Designing a minibinder against a Pseudomonadaceae LprI family protein

How can a small helical protein grip a surface that is part helix and part loop? This site, on a lysozyme inhibitor LprI family protein from Pseudomonadaceae, mixes nonpolar side chains with charged groups and exposed backbone. A binder has to cover the former while offering the latter partners worth the water they give up.

The target sequence: MNTKEKTSIALLILALPLLGQATENPCTEIKVSQHVAQCAKYRKDKSDTLLNLTYKNTFEKIKIQYINHSKLSRQYTETLKTAQRAWLRLRDADCKLEAFQIEETAEAYQTTLDNCTTKLNYDRIKFLDEVTANI

The starting binder, 83 residues long: QSMTFEELVDLVAERAGISREEAEQKVRILARFLLPKGESPRSRRFSPSQAEEILQAVERSGGNSERLREFALLAAKVFRREQ

Backbone model:
Amino acid sequence: MNTKEKTSIALLILALPLLGQATENPCTEIKVSQHVAQCAKYRKDKSDTLLNLTYKNTFEKIKIQYINHSKLSRQYTETLKTAQRAWLRLRDADCKLEAFQIEETAEAYQTTLDNCTTKLNYDRIKFLDEVTANI
Amino acid sequence: QSMTFEELVDLVAERAGISREEAEQKVRILARFLLPKGESPRSRRFSPSQAEEILQAVERSGGNSERLREFALLAAKVFRREQ
Repeated sequence: MNTKEKTSIALLILALPLLGQATENPCTEIKVSQHVAQCAKYRKDKSDTLLNLTYKNTFEKIKIQYINHSKLSRQYTETLKTAQRAWLRLRDADCKLEAFQIEETAEAYQTTLDNCTTKLNYDRIKFLDEVTANI
Repeated sequence: QSMTFEELVDLVAERAGISREEAEQKVRILARFLLPKGESPRSRRFSPSQAEEILQAVERSGGNSERLREFALLAAKVFRREQ
């Protein structure tokens, strides 16, 4: 096997990882109906990531602030967990309520759910930041 | 008073002042977004309200993808009620 064949194989291998990691923002242009749905999902996935990070940071702030008060730390984090679980259930129910008038098998249905989830996620992020702003 | 897909495309092309080819593409995109999975735009009729919402989405978008997304979502509730 000569050096030209090895070089060609290496170039192909490098291109495959780049293609698998490149994710374009689907919100820039609508050429097919799926672009509308893909944009909503992209934004929702980003907002879910930020919500999860915000929740984790809120949890850690409580643990650090109450490092010398382990019982109160546990009570506070359990209260946070309970509130977050209840809120997630409310978020999903409210978004289904907003989408109720839309045919469930249409792309517009999931798009509406994702846009609603994104909006409520950002509201919740603000709330969680405010809850621990004075710790 | 309902209309076919081809009649809707003709209406949109005339009213929005675009080529029939562009009108067909946009009407197809909007109808596929709004219709139940498995329903073909070409095999059904559109109520006057459904046709008006598709027409308005095309007209008001003015070729802007973000505006097209916004008006398509507003149309979705009308499509459900007309079924």

Nothing here was assayed: all structures and effects on binding are a model's predictions. Each variant changes the binder and is compared with the reference, the best design so far. Changes carry forward only when a variant becomes the reference.

Variant 1. Binder Arg80, in helix 4, hydrogen-bonds to the backbone of target Phe100 and Ile102 and lies against Gln101, Ile102 and Glu103. What does R80G do? Prediction: It destabilizes the modelled complex, and no reliable pose emerges. Glycine cannot replace those side-chain contacts, on which the starting design may depend.

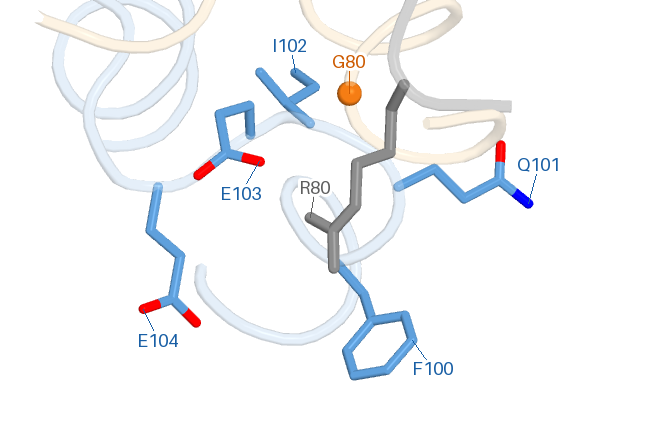
R80G beside target residues Phe100 to Glu104, with the old side chain in gray, the new residue in orange and the target in blue. These views use one predicted model apiece and draw its polar contacts as dashes; a bond that most other predictions lack is treated as absent in the text.

Variant 2. Binder Leu68, in helix 4, rests on target Ile30. How does L68I fare? Prediction: Predicted binding is reduced, and the binder's placement is uncertain. The two residues are isomers, but isoleucine branches nearer the backbone, which may suit the helix or its fit against Ile30 less well.

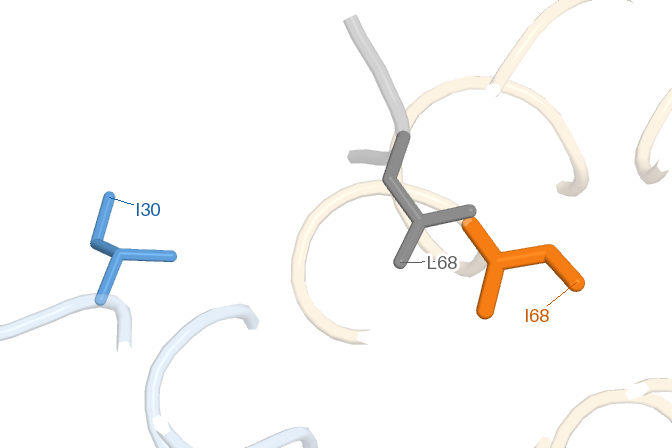
L68I beside target Ile30.

Variant 3. In binder helix 2, Gln25 grazes target Lys31. Phe33 sits against target Val36, Glu107, Ala108 and Thr111, with backbone-to-backbone hydrogen bonds to Glu107 and Ala108. What follows from Q25R/F33L? Prediction: The pair is predicted to destabilize the complex, leaving no trustworthy pose. A positive charge near Lys31 or the loss of the ring could be responsible.

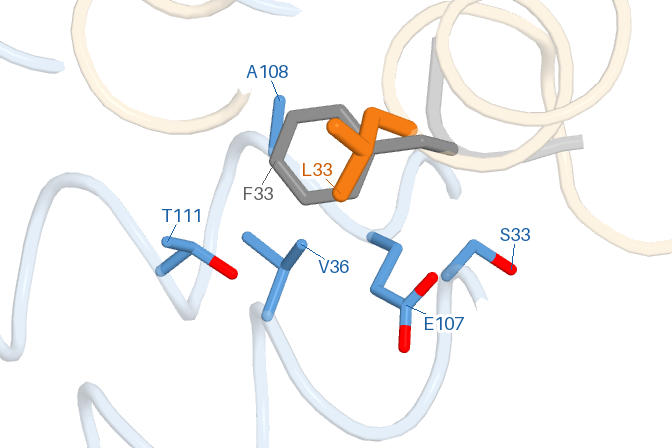
F33L with target Ser33, Val36, Glu107, Ala108 and Thr111.

Variant 4. Binder Phe33 spans target Val36, Glu107, Ala108 and Thr111. What does F33L do alone? Prediction: Predicted binding is reduced, again without a dependable pose. Leucine is also nonpolar, so the size and flat shape of phenylalanine probably matter.

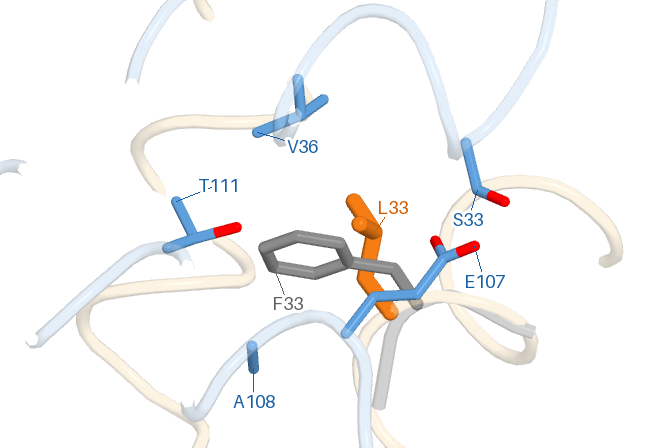
F33L among target Ser33, Val36, Glu107, Ala108 and Thr111.

Variant 5. Binder Leu34, in helix 2, brushes target Ala106. In helix 4, Arg69 hydrogen-bonds to the target's Cys27 backbone and covers Ile30, Val36 and Cys39, Lys77 meets target Gln101, and Arg80 holds the target's Phe100 to Glu103 stretch. What about L34V/R69V/K77R/R80G? Prediction: The set is predicted to stabilize the complex and becomes the reference. Val69 touches target Val36, Arg77 hydrogen-bonds to the target's Glu98 backbone, and binder Arg81 gains a salt bridge with target Glu104. Val34 and Gly80 make only light contact. Valine may suit a nonpolar patch better than arginine, but no change can be credited alone. R80G, costly by itself, is tolerated in this company.

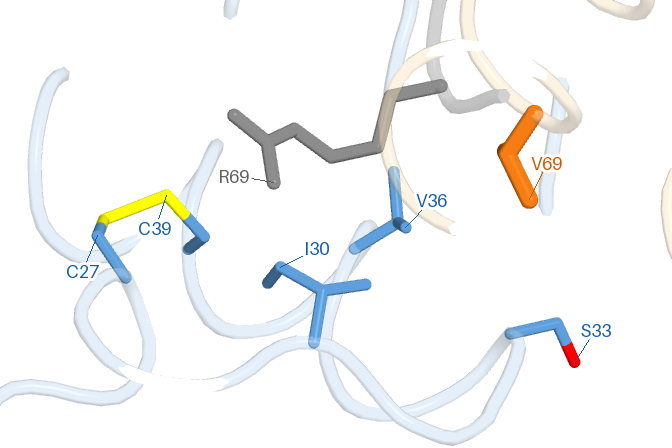
R69V with target Cys27, Ile30, Ser33, Val36 and Cys39.

Variant 6. Binder Ile29, in helix 2, skims target Ser33. In helix 4, Ser65 touches target Ile30, Glu66 has no lasting partner, and Arg81 hydrogen-bonds to target Phe100 and Glu103 and pairs with Glu104. How does I29L/S65F/E66T/R81F compare? Prediction: Predicted binding is reduced, with no well-defined pose. The two new rings might crowd the interface, though the four effects cannot be separated.

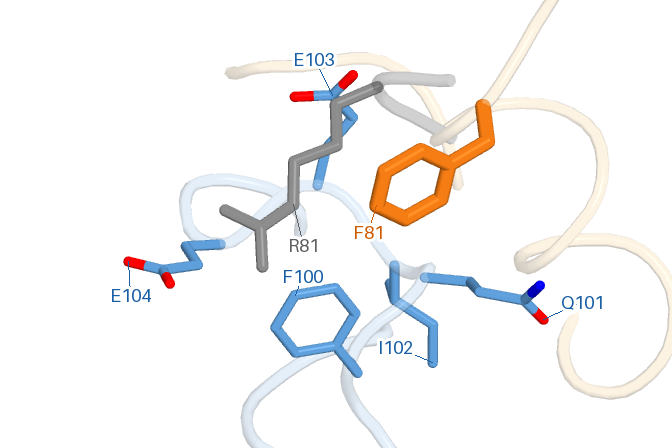
R81F beside target residues Phe100 to Glu104.

Variant 7. Binder Arg81 has hydrogen bonds to target Phe100 and Glu103 and a salt bridge to Glu104. What is the effect of R81A? Prediction: Predicted binding is greatly improved, making this the reference. Ala81 only grazes target Gln101. Elsewhere, binder Ile29 and Leu68 regain contact with target Ser33 and Ile30 respectively, and Ser65 hydrogen-bonds to the target's Cys27 backbone, while Ala76 and Arg77 each lose a contact. Perhaps the arginine held the binder in a poorer seating, at a cost its exposed salt bridge did not repay.

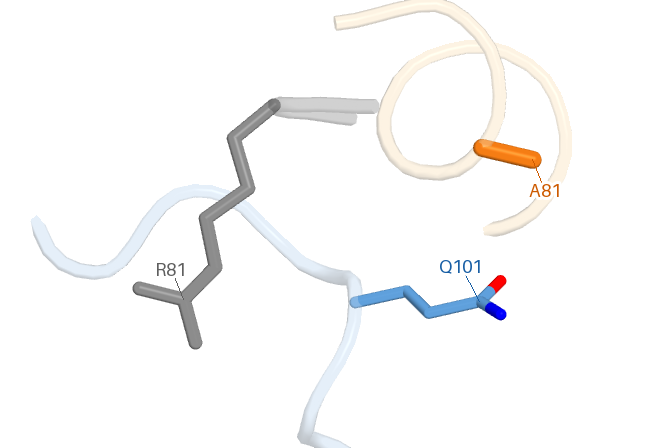
R81A beside target Gln101.

Variant 8. Binder Arg42, in a loop, has no regular target contact, while Leu68 lies on target Ile30. What comes of R42Q/L68F? Prediction: This pair is predicted to stabilize the complex and is the new reference. Gln42 stays clear of the target. Phe68 still meets Ile30, now joined by binder Val69, and Ser65 shifts to target Thr28. A broader ring may cover Ile30 better, although removing the charge at 42 could also contribute.

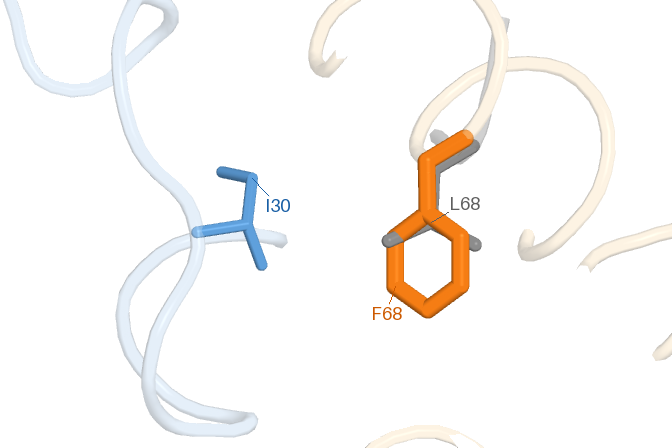
L68F beside target Ile30.

Variant 9. Binder Phe33 contacts target Val36, Glu107, Ala108 and Thr111, and Pro36, in the following loop, touches target Glu103. What does F33M/P36A do? Prediction: It destabilizes the modelled complex. Met33 keeps both backbone hydrogen bonds but nestles only against Val36, and Ala36 still reaches Glu103. A flexible chain probably fills the space less well than the ring, and losing proline may loosen the loop.

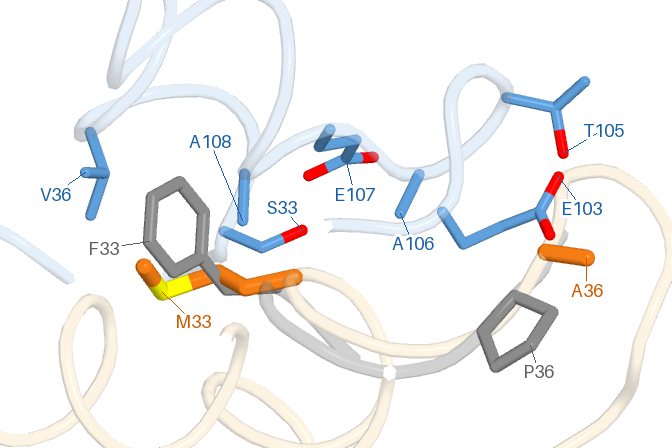
F33M/P36A with target Ser33, Val36, Glu103 and Thr105 to Ala108.

Variant 10. Binder Lys37, in a loop, hydrogen-bonds through its backbone to target Thr105. Val69 covers target Ile30, Val36 and Cys39, Leu73 in helix 4 meets target Thr111 and Asn115, and Ala81 brushes target Gln101. How does K37S/V69L/L73Y/A81R fare? Prediction: Predicted binding is sharply reduced. Ser37 keeps the backbone bonds, and Arg81 hardly engages. Leu69 adds target Cys27, while Tyr73 adds target Ala40 and a hydrogen bond to the Val36 backbone. These richer contacts do not explain the loss, though it fits variant 7's preference for alanine over arginine at 81.

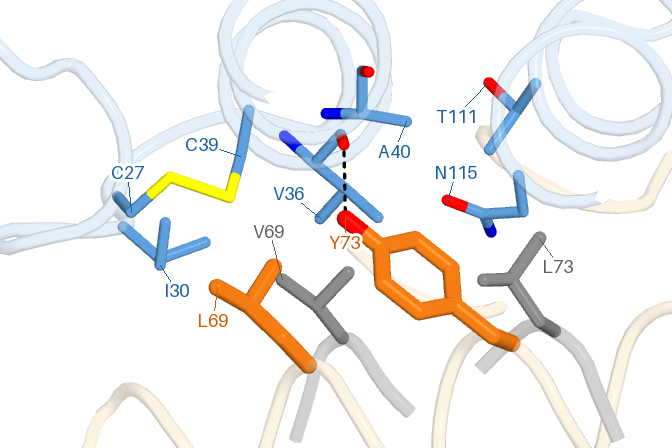
L73Y and V69L with target Cys27, Ile30, Val36, Cys39, Ala40, Thr111 and Asn115.

Variant 11. Binder Gln25 skims target Lys31, while Phe33, Val69 and Leu73 together cover a surface that includes target Ile30, Val36, Ala108 and Thr111. What happens with Q25W/F33K/V69F/L73S? Prediction: The set is predicted to destabilize the complex severely, and no credible pose is found. Lysine and serine put polar groups where nonpolar ones sat, a plausible cause, though the new rings may also fit badly.

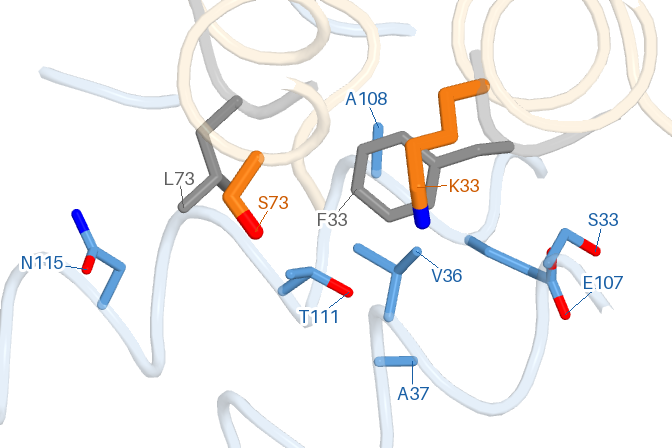
F33K and L73S with target Ser33, Val36, Ala37, Glu107, Ala108, Thr111 and Asn115.

Variant 12. Binder Ile29 lies along target Ile30, Lys31, Val32 and Ser33. What does I29M do? Prediction: Predicted binding is reduced by a wide margin. Met29 reaches only Val32 and Ser33. A few contacts appear elsewhere, but binder Lys37 and Ser65 lose hydrogen bonds to the backbone of target Thr105 and Thr28 respectively. Isoleucine's particular branched shape seems to help seat the whole binder.

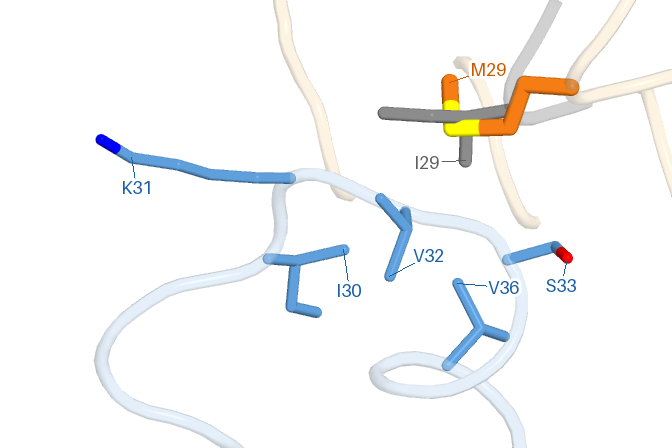
I29M with target Ile30 to Ser33 and Val36.

Variant 13. Binder Glu39, in a loop, has no consistent partner, and Glu66 forms a salt bridge with target Arg43. Val69 covers target Ile30, Val36 and Cys39, and Gly80 grazes target Gln101 and Ile102. What follows from E39S/E66A/V69L/G80R? Prediction: The modelled complex is strongly destabilized. Ser39 stays free, Ala66 touches target Ile30, and Leu69 moves to target Val32, Ser33 and Val36. Arg80 gains hydrogen bonds and a salt bridge to target Glu104. The lost Arg43 pairing and shifted packing may outweigh those gains.

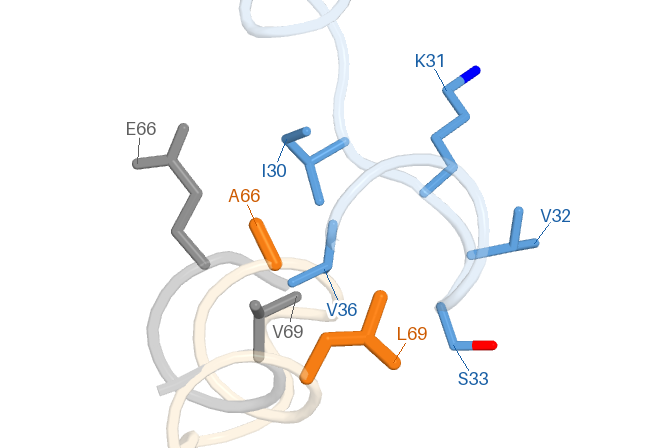
V69L and E66A with target Ile30 to Ser33 and Val36.

Variant 14. Binder Phe33 sits against target Val36, Glu107, Ala108 and Thr111. Lys37 bonds to target Thr105, Glu66 pairs with target Arg43, and Phe68 rests on target Ile30. How does F33L/K37G/E66S/F68Y compare? Prediction: Predicted binding is much reduced, and the pose is unresolved. F33L was unfavorable alone in the starting design, and losing the salt bridge may add to its cost.

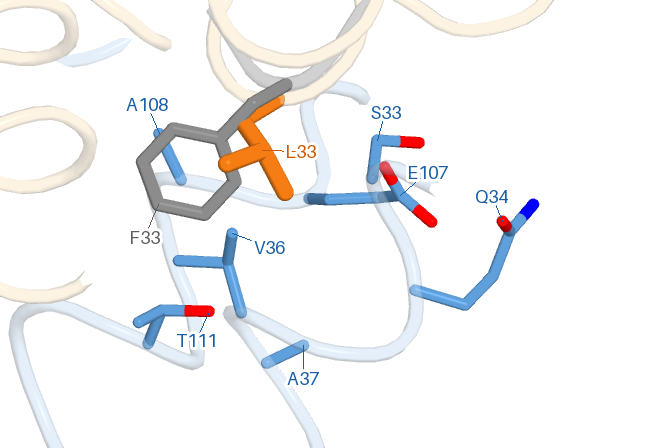
F33L with target Ser33, Gln34, Val36, Ala37, Glu107, Ala108 and Thr111.

Variant 15. Binder Phe33 lays its ring between target Val36 and Ala108, also touching Glu107 and Thr111. What is the effect of F33K? Prediction: The change is predicted to destabilize the complex greatly, with no reliable placement. Despite nearby Glu107, lysine probably pays heavily for bringing a charge into a largely nonpolar space.

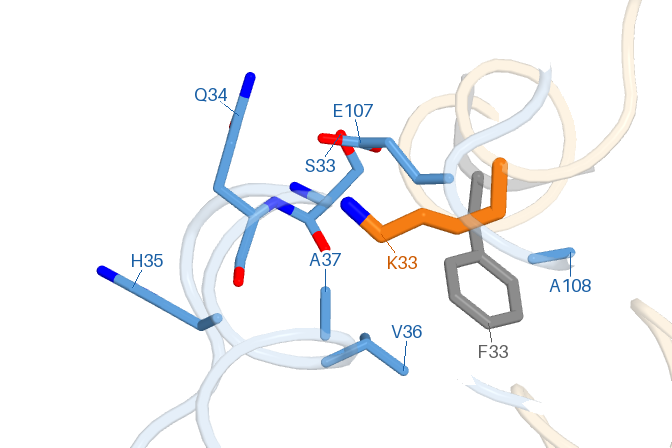
F33K with target Ser33 to Ala37, Glu107 and Ala108.

Variant 16. Binder Gly80 makes slight contact with target Gln101 and Ile102. What does G80Y do? Prediction: Predicted binding is essentially unchanged, so the reference stands. Tyr80 leans on target Ile102 and Glu103, while binder Arg77 comes close to the like charge of target Lys119. The two effects may cancel, or contact at this edge may count for little.

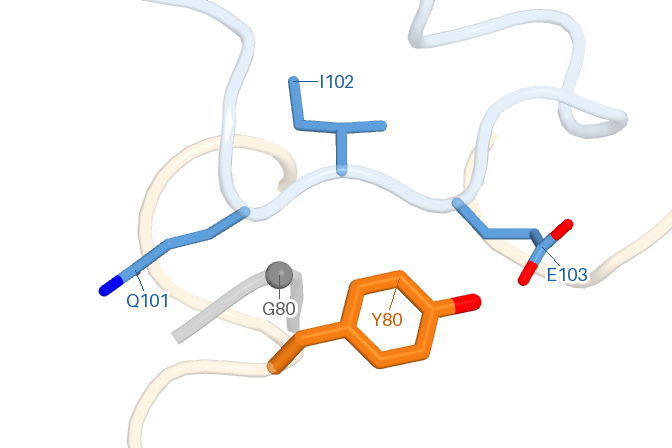
G80Y with target Gln101, Ile102 and Glu103.

Variant 17. Binder Arg77 forms a salt bridge with target Glu98, and Ala81 brushes target Gln101. What comes of R77S/A81L? Prediction: Predicted binding is reduced. Ser77 hydrogen-bonds through its backbone to Gln101, and Leu81 presses on the same residue. These contacts may not repay the lost charge pair, or bulk at 81 may itself be unfavorable.

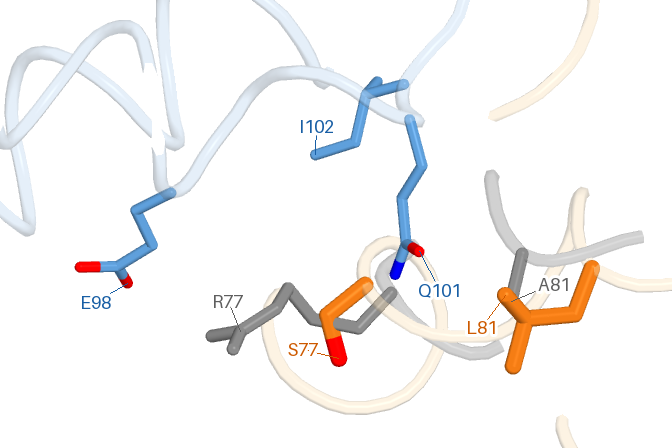
R77S/A81L with target Glu98, Gln101 and Ile102.

Variant 18. In binder helix 4, Leu73 contacts target Thr111 and Asn115, and Ala76 lightly touches target Ile102 and Ala108. How does L73S/A76V fare? Prediction: The pair is predicted to destabilize the complex markedly, and its arrangement is uncertain. Serine probably leaves Thr111 uncovered, and valine may be too bulky at 76.

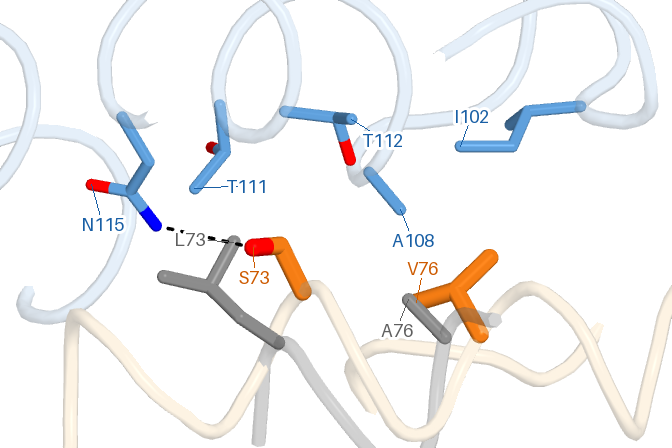
L73S/A76V with target Ile102, Ala108, Thr111, Thr112 and Asn115.

Variant 19. Binder Ile29 runs along target Ile30 to Ser33, and Phe33 covers target Val36, Glu107, Ala108 and Thr111. What happens with I29V/F33W? Prediction: Predicted binding is greatly reduced. Trp33 keeps the old contacts, adding target Ser33 and a hydrogen bond to Thr111, but Val29 touches only target Val32. Thinner packing at 29 would echo variant 12, although the larger ring could share the blame.

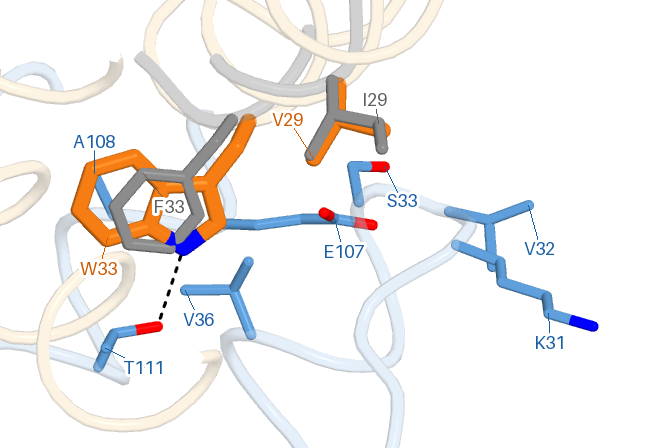
F33W/I29V with target Lys31 to Ser33, Val36, Glu107, Ala108 and Thr111.

The best design overall is variant 8, which carries L34V/R42Q/L68F/R69V/K77R/R80G/R81A. Its predicted binding is greatly improved over the start, and its interface is modelled with confidence.

The final sequence: QSMTFEELVDLVAERAGISREEAEQKVRILARFVLPKGESPQSRRFSPSQAEEILQAVERSGGNSERFVEFALLAARVFGAEQ

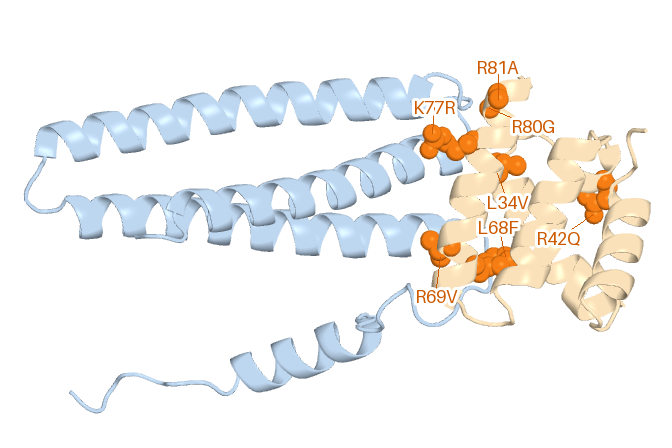
The final complex, with the target in pale blue, the binder in pale orange and side chains that differ from the start as orange spheres.

What does this target want from a binder? The predictions favor a closely fitted nonpolar core. The clearest cases are binder Phe33, against target Val36, Glu107, Ala108 and Thr111, and binder Ile29, along target Ile30 to Ser33. Every variant that replaces either fares worse. With less direct evidence, they favor an aromatic ring at binder position 68 over target Ile30, a compact valine at 69 against Ile30, Val36 and Cys39, and leucine at 73 against Thr111 and Asn115.

Around that core, the favored design hydrogen-bonds to the target through the backbone of binder Phe33 and Lys37 and through Ser65. It also pairs binder Glu66 with target Arg43 and binder Arg77 with target Glu98, although neither salt bridge is tested in isolation. Position 81 does best with a small alanine, and 80 accepts glycine or tyrosine.

The predictions argue against a charge or a slimmer side chain at 33, methionine at 29, isoleucine at 68 and arginine at 81, and more tentatively against serine at 73. They also caution against adding contacts at the interface's edge at the expense of a well-seated core.